Engineer: The target is a DUF4334 domain-containing protein from Actinomycetes: MCRALDKSGWYGKTFHSTMDAEPLICRAEDGTLFSDVELGGGKATLWNIEFRGEVTATMVYDGRAVFDHFKRLDDNTLMGIMNGRPELVLAGGEFFYFLLERV

The starting nanobody, numbered sequentially like the target: QVQLVESGGGLVQAGGSLRLSCAASGYTSSTNYMGWFRQAPGKEREGVAAMKLSNGRTLYADSVKGRFTISRDKGKNTVYLQMDSLKPEDTATYYCAALEYSGGVSAVSQWGQGTQVTVSS

Here is the predicted structure of the unmutated complex.
């Protein structure tokens, strides 16, 4: 999953509510944005989940064994760590780390 | 591909200061942030500070805000992390990272080797 993101045109995420989030907004060749439910295995929900002793807002994917743990850096910026099954989330033994900026 | 080399780690007493350096080369057109992350044993690697390369905007984790300062030299080839008022909980391996942009998302594309910072009480 991690390596597929590099080639997918991944653009961002959309957060409608705690029970309604879209983890993989992608950009098509014509520049239009769409939610890639096949790559992400559906949609996602948000929960408060403990990871390594810290409870943070976490996006739980509906159809993948993947969890994105978030920490706030400022009012418009989140740091994310993609966690889950090692074969899905690790590249070279490392987690995938990303920033999300509010648009 | 960007290459990153950290330096400046060491042992310091609580309340002391250290300055970490990250020499960077080979930025791509998609490299939009340089940042510092840290990882203590048994804990997740966490973002500490980041700087947007286009305008110098800085971001800090709440745990270090007001104590740590990210900066960049005149040549823009070296990024620094000035760490003041150090606490034992700041003990970790510190990593320099380059983040690459795709739309509204920036992801770490390259890590440095890491430099150890140990803060004794």
């Amino acid at each position: 999953m991690c390596r597929a993101l590099d080639k997918s045109g991944w653009y961002g995420k959309t957060f409608h509510s705690t029970m309604d989030a879209e983890p993989l907004i992608c950009r098509a060749e014509d520049g239009t944005l769409f939610s890639d439910v096949e790559l992400g295995g559906g949609k996602a929900t948000l929960w408060n989940i403990e990871f390594r002793g810290e409870v943070t807002a976490t996006m739980v994917y509906d159809g993948r064994a993947v969890f994105d743990h978030f920490k706030r850096l400022d009012d418009n910026t989140l740091m994310g760590i993609m966690n889950g099954r090692p074969e899905l989330v690790l590249a070279g033994g490392e987690f995938f780390y990303f920033l999300l900026e509010r648009v | 591909q960007v290459q990153l080399v950290e330096s400046g780690g060491g042992l310091v007493q609580a309340g002391g200061s250290l300055r970490l350096s990250c020499a960077a080369s080979g930025y791509t057109s998609s490299t939009n942030y340089m940042g510092w992350f840290r990882q203590a044993p048994g804990k997740e690697r966490e973002g500490v500070a980041a700087m947007k390369l286009s305008n110098g905007r800085t971001l800090y984790a709440d745990s270090v805000k007001g104590r740590f300062t990210i900066s960049r030299d005149k040549g823009k080839n070296t990024v620094y992390l000035q760490m003041d008022s150090l606490k034992p909980e700041d003990t970790a391996t510190y990593y320099c990272a380059a983040l690459e942009y795709s739309g509204g998302v920036s992801a770490v594309s390259q890590w440095g080797q890491g430099t150890q910072v140990t803060v004794s009480s």

Analyst: Every structure and outcome here is a model's prediction, plausible but not experimentally verified.

Engineer: The first candidate makes N32K and S106W in the nanobody. N32, in CDR1, grazes target E101, while S106, in CDR3, lies against target L99 and shares a backbone hydrogen bond with it.

Analyst: It comes out behind in the prediction, so the starting design remains the template. No reliable binding pose emerges, leaving the responsible mutation unclear.

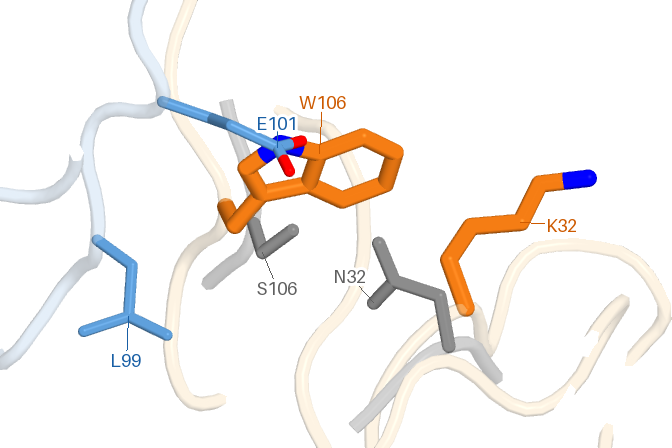
S106W and N32K near target L99 and E101, with old side chains gray, new ones orange and target residues blue. Only one of the repeated predictions is pictured each time, with dashes for its possible hydrogen bonds; the text follows the consensus of the predictions, so the two can differ.

Engineer: What about L59I with G104S? In CDR2, L59 touches target L73, D74 and T77; in CDR3, G104 makes backbone bonds to target Y11 and E101.

Analyst: The pair is predicted to be neutral. I59 loses D74, while S104 keeps its bonds and adds one to Y11's backbone. A small side chain apparently fits at 104.

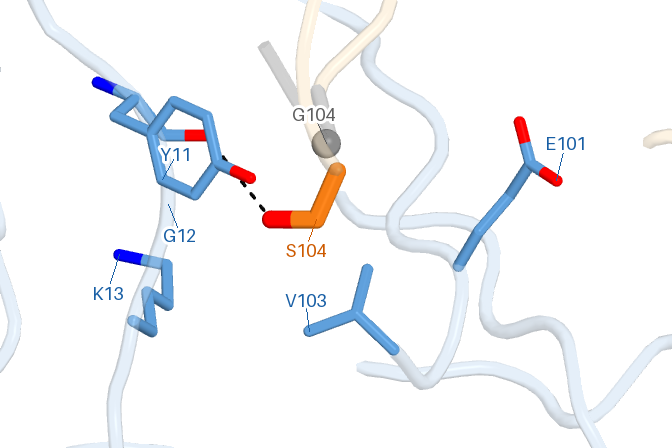
G104S beside target Y11 and E101.

Engineer: Next come V105F and S106R. V105 nestles against target W10, F98 and L100, and S106 against target L99.

Analyst: These are predicted to be deleterious, and the model cannot settle on a pose. Enlarging both neighbors may disrupt CDR3's fit.

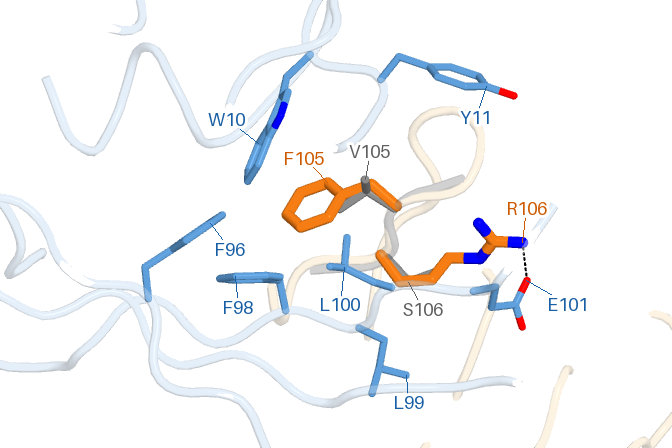
V105F and S106R near target W10, F98 and L99.

Engineer: And L59G with V108I? L59 contacts target L73, D74 and T77, and CDR3's V108 rests on target Y97, bonded backbone to backbone.

Analyst: The candidate comes out level. I108 preserves valine's contacts. G59 only brushes L73, but binder Y60 gains a backbone bond there, possibly compensating.

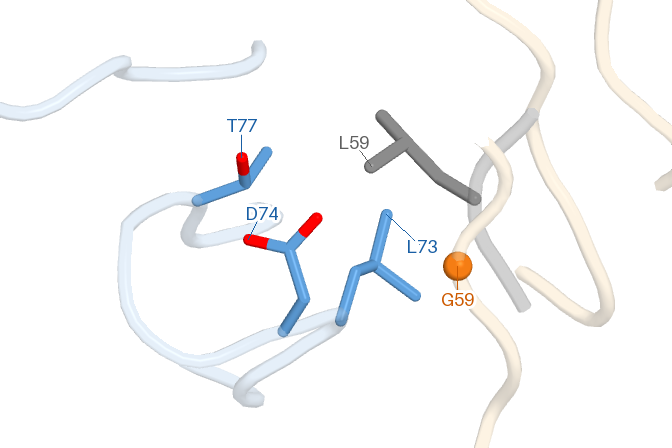
L59G beside target L73, D74 and T77.

Engineer: Take Y33H with L59F, at that same leucine. CDR1's Y33 touches target L99 and E101, hydrogen-bonding to the latter.

Analyst: Again the prediction is neutral. F59 keeps leucine's partners, H33 retains only L99, and binder E46 loses its salt bridge to target K71. The tyrosine's hydrogen bond looks dispensable.

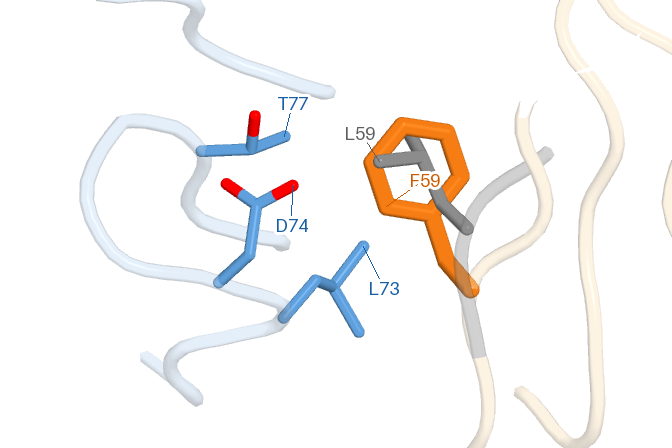
L59F beside target L73, D74 and T77.

Engineer: How do T28I and A107S fare? CDR1's T28 has no lasting target contact; CDR3's A107 meets target F96 and F98.

Analyst: They are predicted to make no real difference. I28 stays uninvolved, S107 reaches both rings, and binder R57 gains a salt bridge to target E101. Serine is probably small enough to substitute.

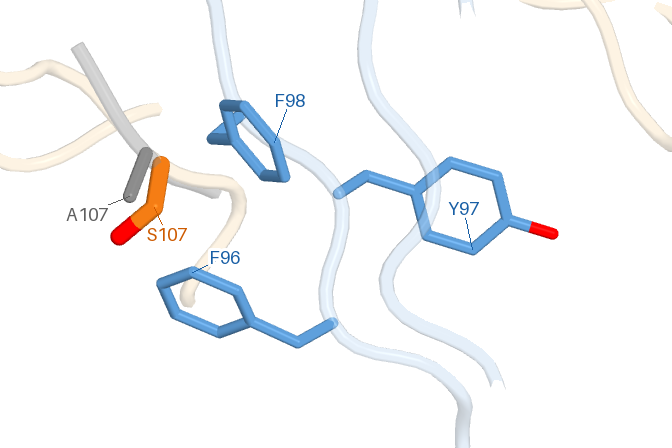
A107S beside target F96 and F98.

Engineer: Suppose we make L59E and S106E, where leucine touches target L73, D74 and T77, and serine touches target L99.

Analyst: That comes out far behind, with no trustworthy pose. Both mutations bring negative charge toward a surface bearing D74 and E101, so repulsion is plausible, though neither can be singled out.

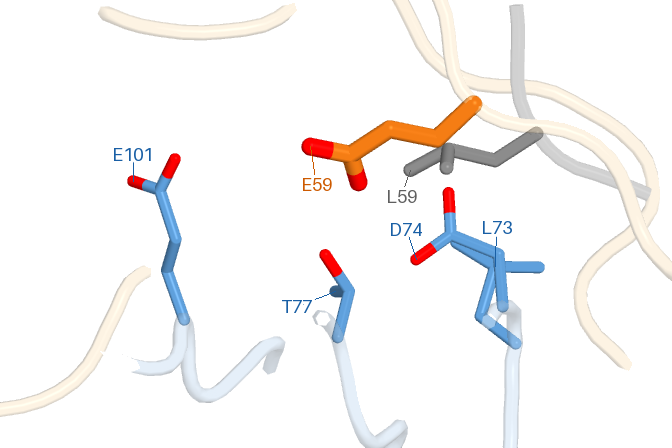
L59E near target L73, D74, T77 and E101.

Engineer: Now G103T with S106Y. Binder G103 skims target Y11, and S106 pairs with target L99.

Analyst: The predicted effect is neutral. T103 makes no stable contact, while Y106 keeps the backbone bond and leans on target E101. Binder E44 and R57 gain salt bridges to target R52 and E101, respectively. Bulk alone evidently does not rule out a residue at 106.

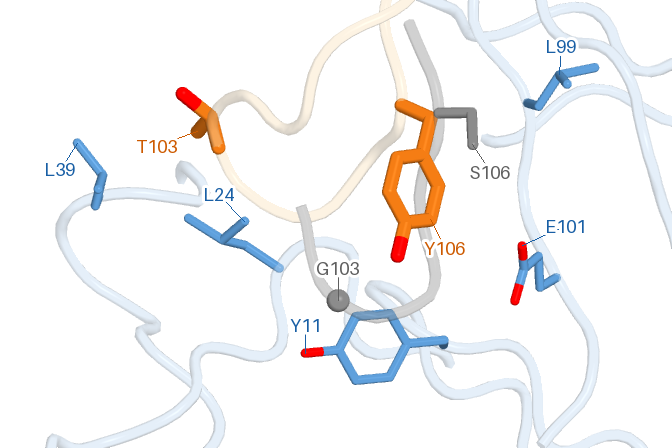
S106Y and G103T near target Y11, L99 and E101.

Engineer: What happens with G104F and S106M? G104 bonds to the backbone of target Y11 and E101, and S106 to that of L99.

Analyst: They are predicted to be strongly deleterious, yielding no dependable pose. A ring at 104 may crowd the close backbone pairing, but methionine could also contribute.

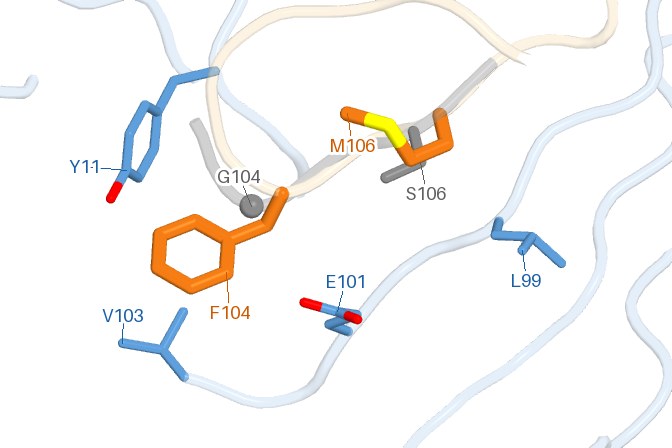
G104F and S106M near target Y11, L99 and E101.

Engineer: Consider A107S with V108F. A107 adjoins target F96 and F98, and V108 pairs with target Y97.

Analyst: This falls behind in the prediction, without a convincing pose. A107S was tolerated earlier, so suspicion rests on phenylalanine, perhaps too bulky where valine and isoleucine fit.

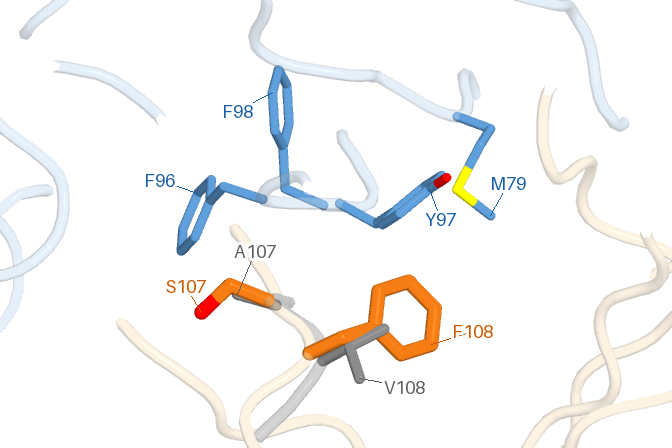
V108F and A107S near target F96, Y97 and F98.

Engineer: Another candidate combines L59G and V105Y. L59 meets target L73, D74 and T77; V105 meets target W10, F98 and L100.

Analyst: It comes out even with the template. G59 again barely reaches L73, with binder Y60 bonding there. Y105 keeps W10 and trades F98 and L100 for F96, suggesting this hydrophobic patch can accommodate a ring.

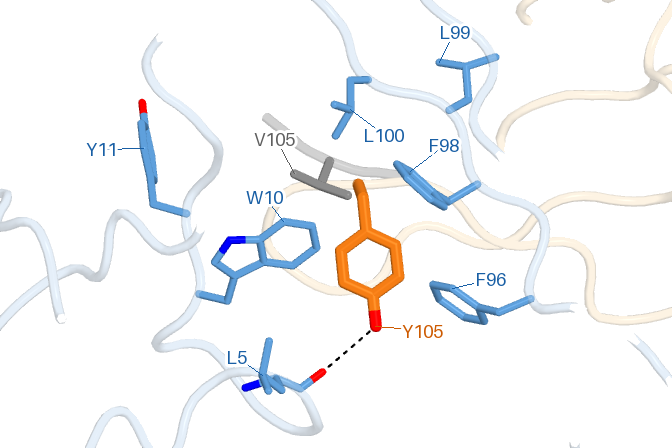
V105Y among target W10, F96, F98 and L100.

Engineer: What of S102M and A107V, both in CDR3? S102 hydrogen-bonds to target W10's backbone, and A107 contacts target F96 and F98.

Analyst: The pair comes out ahead and becomes the template. M102 gives up that bond, V107 loses F98, and both press against F96. Binder R57 also bridges to target E101. Covering an aromatic ring with nonpolar side chains probably helps, though the credit cannot be divided.

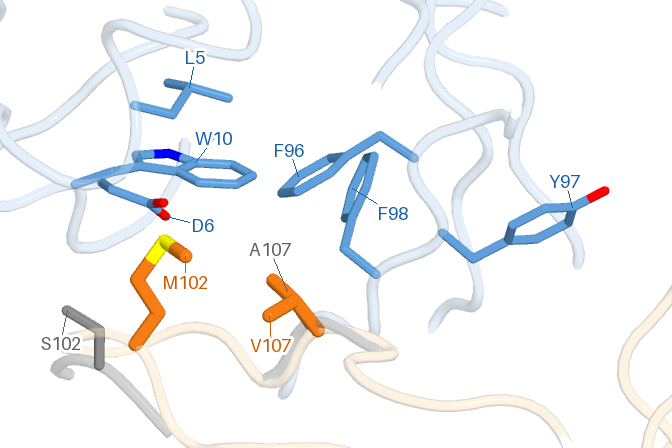
A107V and S102M near target W10, F96 and F98.

Engineer: On that template, try Y33G and V108I. Y33 contacts target L99 and E101, and V108 lies along target Y97.

Analyst: They are predicted to be beneficial, and both carry forward. G33 leaves the interface, while I108 holds Y97 and adds F98. Binder F37 reaches target L99, A61 reaches L73, and E44 bonds to K71's backbone, although binder K52 and R57 lose salt bridges to E101 and D74, respectively. V108I was neutral alongside L59G, so removing tyrosine may let the nanobody resettle, with isoleucine fitting that arrangement.

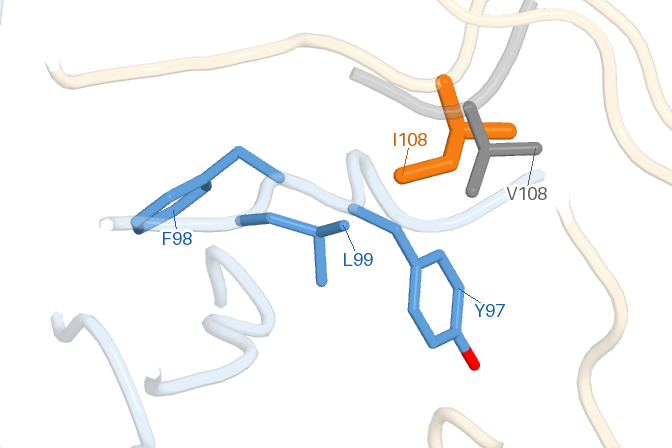
V108I beside target Y97, F98 and L99.

Engineer: Then G104E with S106Y? G104 has its backbone bonds to target Y11 and E101, and S106 now has just its bond to target L99.

Analyst: The prediction puts this far behind. Those bonds survive, E104 contacts target Y11 and V103, and Y106 contacts L99, but binder V105 loses target L100. Glutamate near E101 may be unfavorable, or tyrosine may suit this template less than the original.

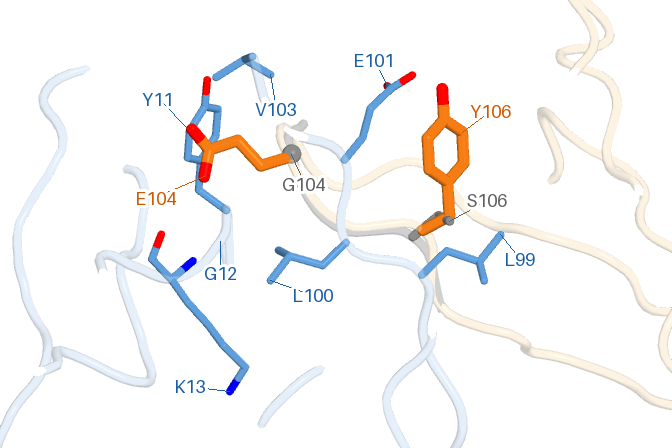
G104E and S106Y near target Y11, L99, E101 and V103.

Engineer: How about L59F with S106A? L59 now rests on target T77, and S106 bonds to target L99.

Analyst: These are predicted to be strongly deleterious. F59 only grazes target L73, D74, T77 and E101. A106 keeps the bond and touches L99, and binder K52 regains its bridge to E101. The contacts do not explain so large a drop.

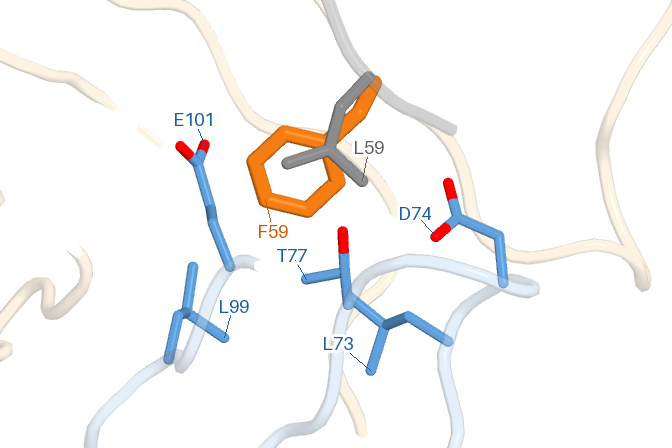
L59F near target L73, D74, T77 and E101.

Engineer: Next are Y101F and G104A. Binder Y101, in CDR3, brushes target E101, and G104 pairs with target Y11 and E101.

Analyst: This candidate comes out ahead, giving a new template. F101 remains marginal, while A104 keeps the backbone bonds and tucks against target Y11 and V103. Binder M102 bonds to target R27's backbone, and L59 leaves T77. The methyl plausibly fills a small space without bulk or charge, but Y101F may contribute too.

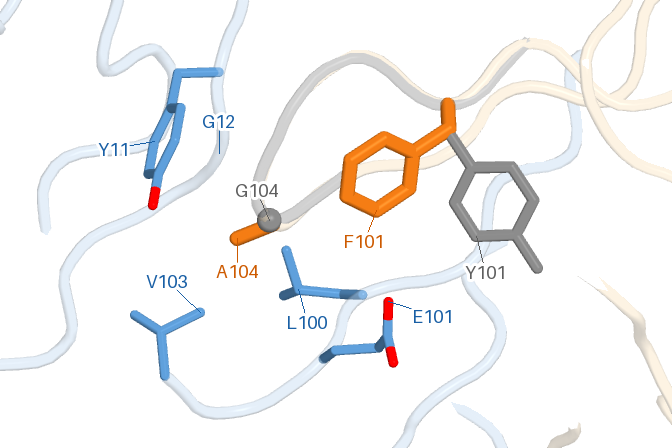
G104A and Y101F near target Y11, E101 and V103.

Engineer: And A104G with S106N? A104 bonds to target Y11 and E101 and touches V103; S106 bonds to target L99.

Analyst: They come out far behind in the prediction. N106 keeps its bond, but G104 loses the pairing and only skims target W10 and Y11. Binder M102 gains target L5 and D6, while F37 loses L99 and E44 its bond to K71's backbone. Glycine paired well in earlier templates, so asparagine may be helping to displace the loop.

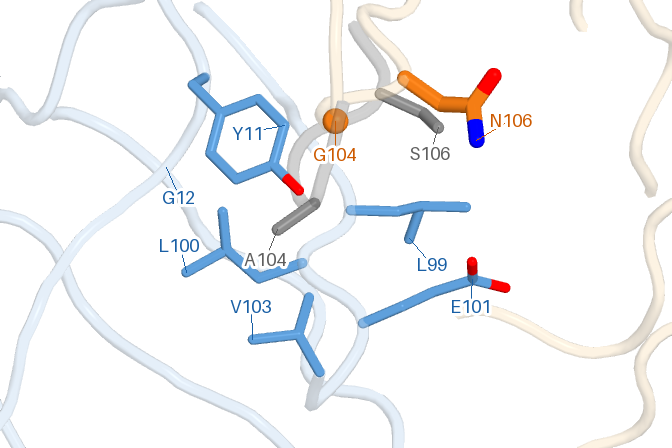
A104G and S106N near target Y11, L99 and E101.

Engineer: Which design is best overall, and what does this target want?

Analyst: The best carries Y33G, Y101F, S102M, G104A, A107V and V108I, and comes out far ahead of the start, with a confidently predicted interface: QVQLVESGGGLVQAGGSLRLSCAASGYTSSTNGMGWFRQAPGKEREGVAAMKLSNGRTLYADSVKGRFTISRDKGKNTVYLQMDSLKPEDTATYYCAALEFMGAVSVISQWGQGTQVTVSS

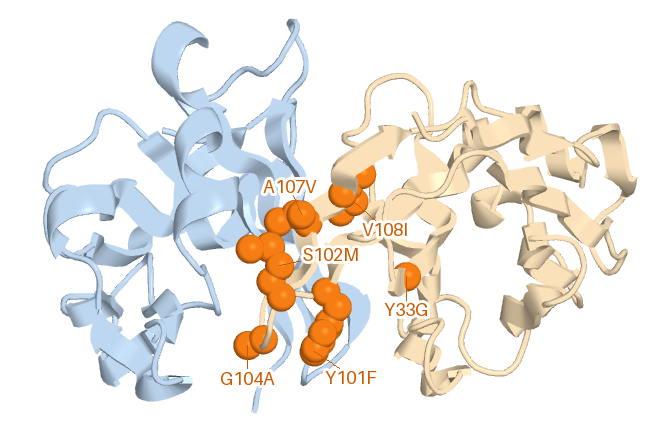
The whole final complex, with the target pale blue, the binder pale orange and changed side chains as orange spheres.

The predictions favor a CDR3 that pairs its backbone with the target: binder 104 with Y11 and E101, 106 with L99, and 108 with Y97. They favor alanine at 104, serine at 106, and nonpolar M102, V105, V107 and I108 over the target's aromatic W10, F96, Y97 and F98.

Around this, framework F37 covers target M79 and L99, and R45 and W111 meet Y97. Binder E44, R57, D62 and K65 form salt bridges with target R52, E101, R72 and D74, respectively. Position 33 needs no side chain, and 59 tolerates several uncharged residues in the starting design.

The predictions argue against phenylalanine at 104 or 108, glutamate at 59, 104 or 106, and replacing S106 generally, where only one tyrosine candidate held level. Because every mutation came with a partner, these preferences remain inferences.